# Fitting a helical minibinder to a clostridial phospholipase D-like protein

The target was a phospholipase D-like domain-containing protein from Clostridia, or possibly one domain of it. The site spanned several strands, their neighbouring loops and a helical stretch near the C-terminus.

Target sequence: MERAIFYIDHVEELKEYIEKLLRKEAVSEVLISGTFDNEVYQEIIERTLITDNIKKSKIIIPMVGRNGIVSRNYINKICSAGGHMKINSKYRSNIVVIGNYALILSFSSKHYHNGTIKVNFEYCVVTNDEEVVKKITNKFNDIWNYSLPLVEN

The binder was a 67-residue minibinder with two main helices.

Starting sequence: HKMRSNSDIIERIEEEARKALKQVLDVIDKRDDDDDDDDDDDDDDEKIRKLLQEIADLVKLIKLLRR

This is the structural model for those sequences.
């Protein structure tokens, strides 16, 4: 197995790469966590839906006052398609795992000339290092087990 | 003379990038264990961001060496 570490610094390249990973035949699980306060995460969810991988997905969102980014339309779309969502305000990492690949995303905020607040994609570090992917997956699943169901008890 | 090739330099840079990535994982792992004070999360987020920047810089150098 070839080890890889590289980065992606354009949103269009990131979208293409994520869809490439999601269309592989042996995708067993998709893990998604982040702040969901930007359009990149909306694209990640949309690509997961259109590739028919949402049923294999676990999605952790923070319960922070970032209203309007994680819309009820997206929540309803994910749940209706069989996706699994939980809330955890203490897990704030921007991490996506697709099969044996881990993607660690970096964003910046407040680069505005007109007073608008925007979150901008900087880059994504990608790796298939088995030790790294396993550690990330184990941590995600530990956090998942203590996270709150999005649907009320 | 084989130790001075671009291929050997690239391998060393890749190893440094992997070490930085493992440090990112260590910070993430410690952050979840120390959840008593939310104010400390900003320092850990900055440390993660700096490490990811280091990885990006190292990978950019590899791209330049391969041209």
């Amino acid at each position: 197995m070839e080890r890889a570490i590289f980065y992606i610094d354009h949103v269009e390249e990131l979208k293409e790469y994520i869809e490439k990973l999601l269309r592989k035949e042996a995708v067993s699980e998709v893990l998604i966590s982040g702040t969901f306060d930007n359009e990149v995460y909306q694209e990640i969810i949309e690509r997961t839906l259109i590739t028919d991988n949402i049923k294999k997905s676990k999605i952790i969102i923070p319960m922070v006052g970032r209203n309007g980014i994680v819309s009820r339309n997206y929540i309803n779309k994910i749940c209706s398609a069989g996706g699994h969502m939980k809330i955890n305000s203490k897990y704030r990492s921007n991490i996506v795992v697709i099969g044996n690949y881990a993607l660690i995303l970096s964003f910046s905020s407040k680069h505005y000339h007109n007073g608008t607040i925007k979150v901008n994609f900087e880059y994504c570090v990608v790796t298939n290092d088995e030790e790294v992917v396993k550690k990330i997956t184990n941590k995600f699943n530990d956090i998942w087990n203590y996270s709150l169901p999005l649907v009320e008890n | 003379h084989k130790m001075r090739s671009n291929s050997d330099i690239i391998e060393r840079i890749e190893e440094e990038a992997r070490k930085a990535l493992k440090q990112v994982l260590d910070v993430i792992d410690k952050r979840d264990d120390d959840d008593d004070d939310d104010d400390d999360d900003d320092d850990d987020d900055e440390k993660i961001r700096k490490l990811l920047q280091e990885i990006a810089d190292l990978v950019k150098l590899i791209k330049l060496l391969r041209r």

All structures and effects on binding described here came from computation, not experiment. Each step mutated the running best and was compared with it. At first this was the starting design, which could not be placed reliably on the target.

## The middle of the first helix

After L25W, the binder was predicted to hold the target more loosely than the running best. Tryptophan is much bulkier than leucine, but neither design had a dependable placement, so no contact explained the loss.

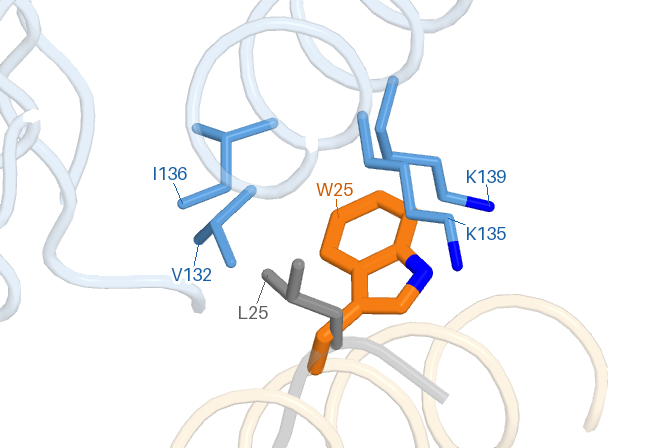
L25W is shown near target V132, K135, I136 and K139, with the old side chain gray, the new one orange and target residues blue. Only one of the repeated predictions is pictured each time, with dashes for its possible hydrogen bonds; a bond that most other predictions lack is treated as absent in the text.

Checked in silico, R18A with L21E looked like a downgrade. The pair removed a positive charge and made a hydrophobic position acidic. The binding mode stayed uncertain, and neither mutation could be singled out.

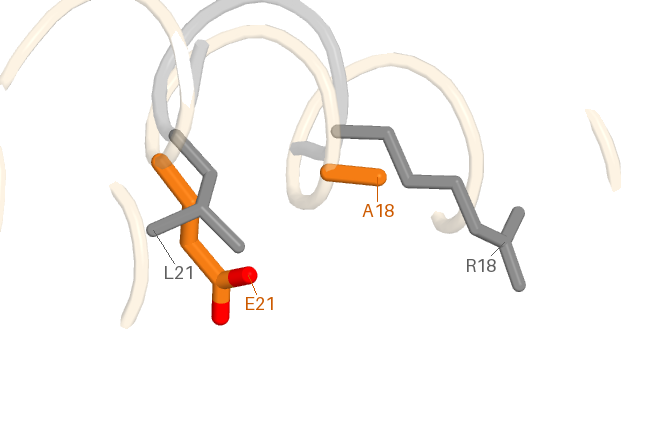
R18A and L21E are shown with the old binder laid onto the new pose and no target residue within drawing range.

As a result of D26P, predicted affinity decreased. Proline lacks the amide hydrogen that a helix needs, so it may have disturbed the fold, though there were no trustworthy contacts to compare.

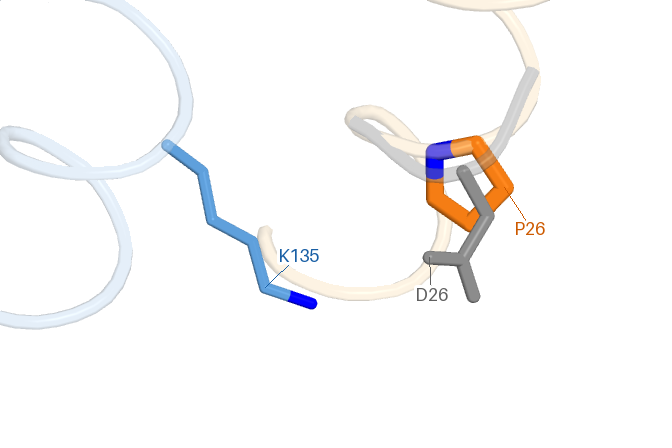
D26P is shown near target K135.

## Along the second helix

After Q53M, the modelled binder held on about as tightly as the running best. Exchanging an amide for a similarly long, nonpolar side chain left the placement unresolved, and the mutation was not kept.

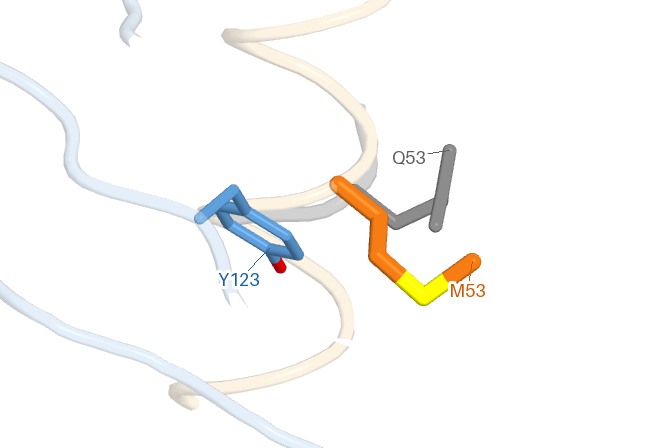
Q53M is shown near target Y123.

In silico, K60V appeared to be a setback. Valine is short, branched and less suited to helices than lysine. That might have mattered, but the complex remained too uncertain to tell.

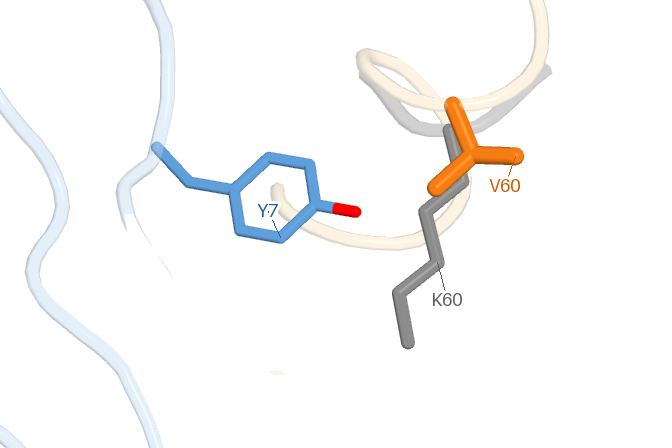
K60V is shown near target Y7.

With L52M and K60L together, computed affinity fell. One mutation made a hydrophobic side chain more flexible, and the other removed a charge. Their effects could not be separated, and the binder still had no settled position.

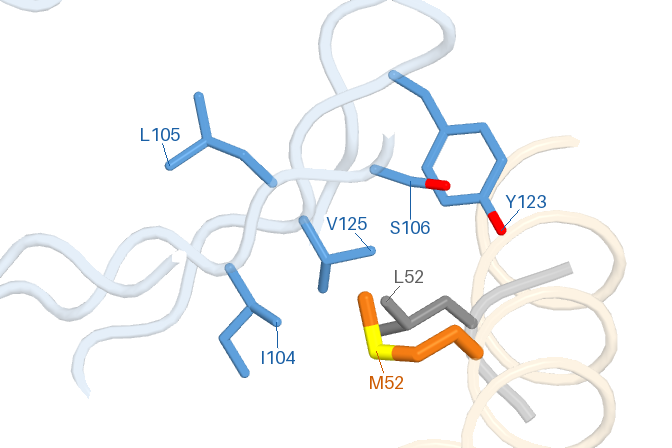
L52M is shown near target I104, L105, S106, Y123 and V125.

## The first helix and the surface around target E131

After R18K and L25K, the binder was expected to grip more loosely than the running best. The first mutation conserved a charge, whereas the second put one in place of a hydrophobic residue. No reliable contacts were available to explain the result.

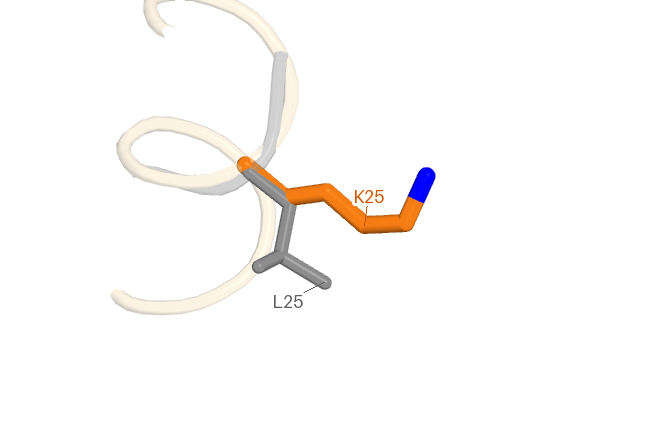
L25K is shown with the old binder laid onto the new pose and no target residue within drawing range.

K22L looked like an upgrade in silico and became the running best. The binder now had a well-defined placement, with L22 resting against target E131, V132 and K135. Leucine probably suited this patch because it could cover both the valine and the nonpolar stems of the charged residues. Removing lysine may also have relieved repulsion from target K135.

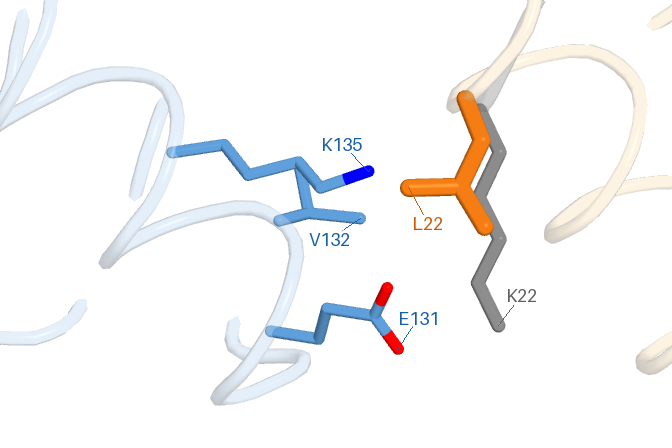
K22L is shown near target E131, V132 and K135.

Following R18L, predicted affinity held about level, and the mutation was not kept. Binder R18 had formed salt bridges with target D129 and E131, but also lay near the like-charged target R3. Leucine gave up both the bridges and the repulsion, and lay against target I5 and D129. Elsewhere, binder E14 gained contact with target I5, and binder A56 shifted from target Y7 to Y123. Binder R49 lost a backbone hydrogen bond to target Y123, and binder L52 lost touch with target V125. These gains and losses plausibly cancelled.

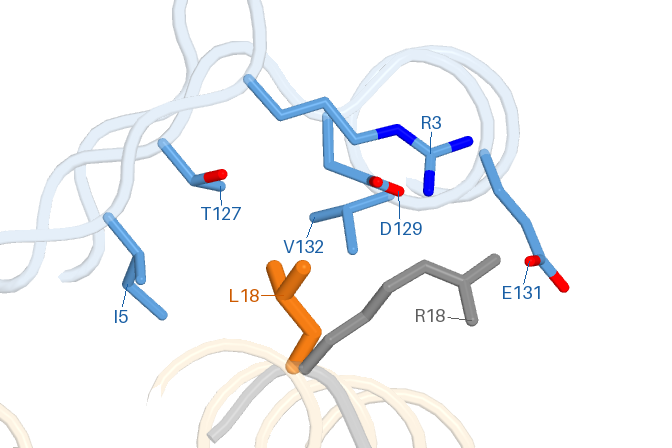
R18L is shown near target R3, I5, T127, D129, E131 and V132.

## The strand surface and its charged borders

After A17F and L52I, the modelled hold was looser than that of the running best. Binder A17 had only grazed target I5, while L52 had nestled against target I104, Y123 and V125. The variant could no longer be placed reliably. Phenylalanine may have been too large, or isoleucine's branch near the backbone may have fitted poorly.

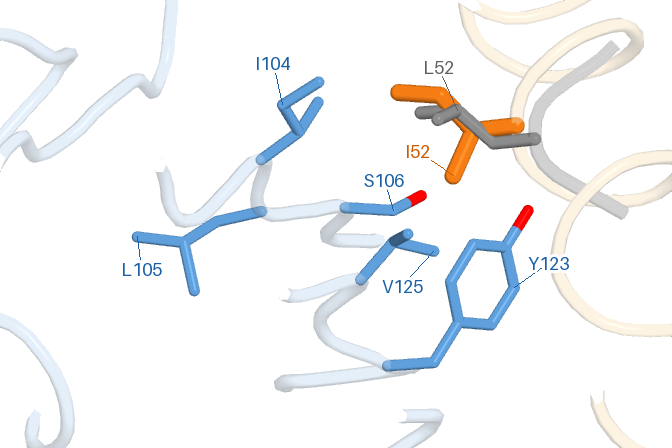
L52I is shown near target I104, L105, S106, Y123 and V125.

Checked in silico, R31E with Q53E looked like a downgrade. Binder R31 had leaned on target R92 despite their like charges and hydrogen-bonded to target S93, while binder Q53 had made a backbone hydrogen bond to target Y123. Glutamate might seem a natural partner for R92, yet the placement became uncertain. Lost hydrogen bonding or extra charge on an already acidic binder could have been responsible.

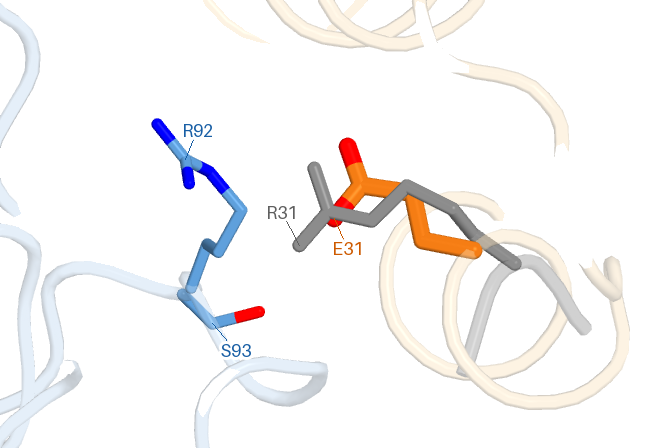
R31E is shown near target R92 and S93.

As a result of R18D, I28T and D45Y, predicted affinity dropped sharply. Binder R18 had paired with target D129 and E131, I28 had brushed target S93 and I95, and D45 had formed a salt bridge with target R92. The variant had no dependable binding mode. Facing two acids with a third while removing another charge pair was a likely cause, though no mutation was isolated.

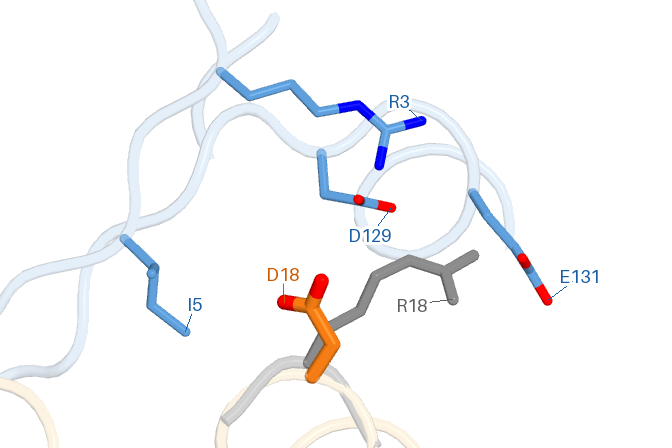
R18D is shown near target R3, I5, D129 and E131, with the variant laid onto the earlier design's pose.

After R18K and D33F, the binder was predicted to hold on more tightly than the running best, and both were carried forward. K18 kept the salt bridges to target D129 and E131 without arginine's close approach to target R3. F33, like the aspartate before it, only skimmed target K139. Reduced repulsion was a plausible benefit, but the credit belonged to the pair. R18K had also appeared in an earlier losing variant, with a different partner and background.

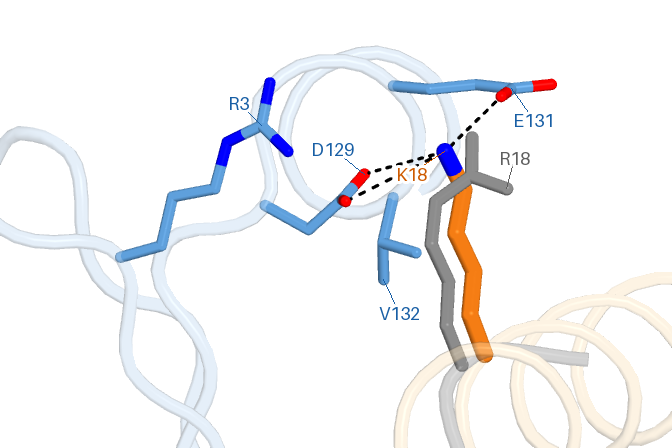
R18K is shown near target R3, D129, E131 and V132.

## The target's tyrosines and nearby strands

In silico, A56F with V59A appeared to be an improvement and became the running best. Binder A56 had touched only target Y123, whereas F56 reached Y7, D9 and Y123. Shrinking binder V59 to alanine gave up target I5 but retained F6 and Y7, and binder K63 gained contact with Y7. The new ring probably filled space beside the two tyrosines, perhaps helped by its smaller neighbour.

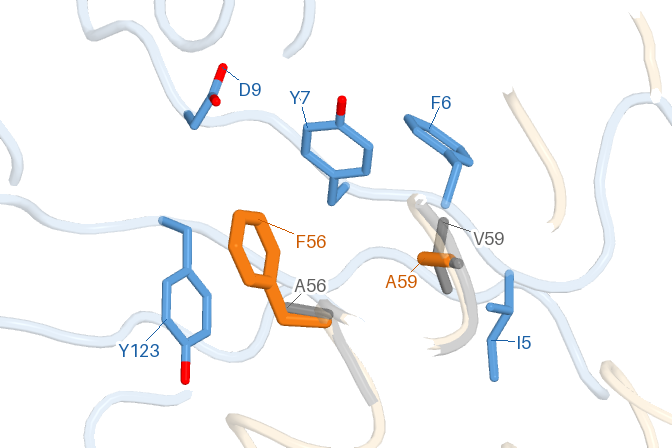
A56F and V59A are shown near target I5, F6, Y7, D9 and Y123.

With D45S and L52E, computed affinity fell steeply. Binder D45 had formed a salt bridge with target R92, but serine found no stable partner, and binder R31 also moved away from R92. Binder L52 had lain against target I104 and Y123. Glutamate still touched I104, but traded the close packing with Y123 for a backbone hydrogen bond. The broken bridge and the charge on a hydrophobic surface could both have been costly.

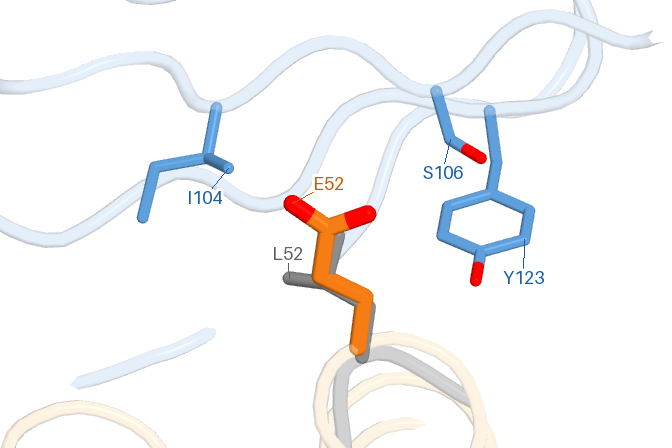
L52E is shown near target I104, S106 and Y123.

After L21I, L52M and R67Q, the binder was expected to hold on more tightly than the running best, and all three were kept. Binder L21 had contacted target I104, T127 and V132, while I21 sat against I5 and V132. M52 preserved leucine's contacts with target I104 and Y123 and added a backbone hydrogen bond to Y123. Binder position 67, in a loop, made no lasting target contact before or after. Better hydrophobic fit may explain the gain, although no mutation was isolated, and L52M had earlier fared poorly alongside K60L.

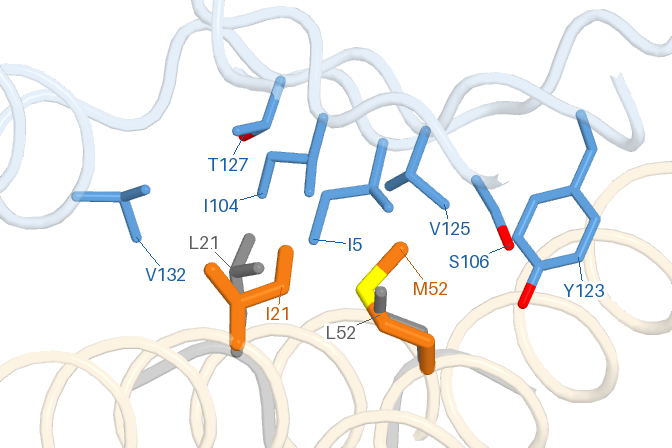
L21I and L52M are shown near target I5, I104, S106, Y123, V125, T127 and V132.

## What the target wants from a binder

The best design overall carried R18K, L21I, K22L, D33F, L52M, A56F, V59A and R67Q. It had a confidently modelled interface and was predicted to bind far better than the start.

Final sequence: HKMRSNSDIIERIEEEAKKAILQVLDVIDKRDFDDDDDDDDDDDDEKIRKLMQEIFDLAKLIKLLRQ

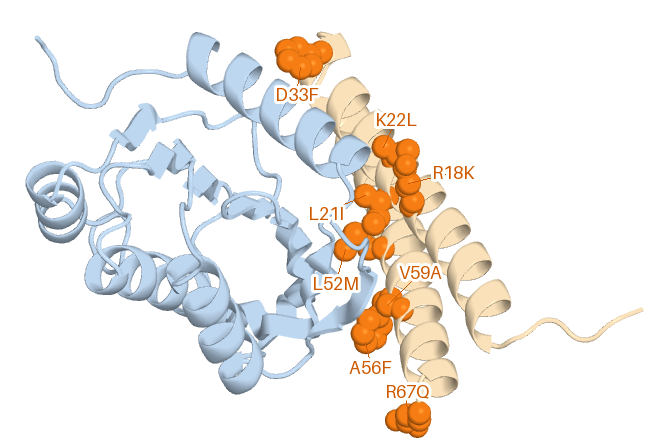
The final complex is shown with the target pale blue, the binder pale orange and side chains that differ from the start as orange spheres.

The predictions favored hydrophobic side chains along both binder helices. On the first, I21, L22 and L25 covered target I5, V132, I136 and the stems of E131 and K135, while F33 lay against target K139 and I143. Only L22 was shown to help on its own. On the second, flexible M52 met target I104 and Y123, I55 met V125, and aromatic F56 and small A59 sat by Y7, as did K60 and K63.

Around this core, the models favored complementary charges: binder K18 with target D129 and E131, D26 with K135, D29 with K139, and D45 with R92. Position 18 also tolerated leucine.

The predictions argued against tryptophan at binder position 25, proline at 26 and valine at 60, though all were judged without a reliable placement. On evidence from combined mutations, they also discouraged charges at 21, 25 and 52, acids at 18 and 31, and loss of the acid at 45.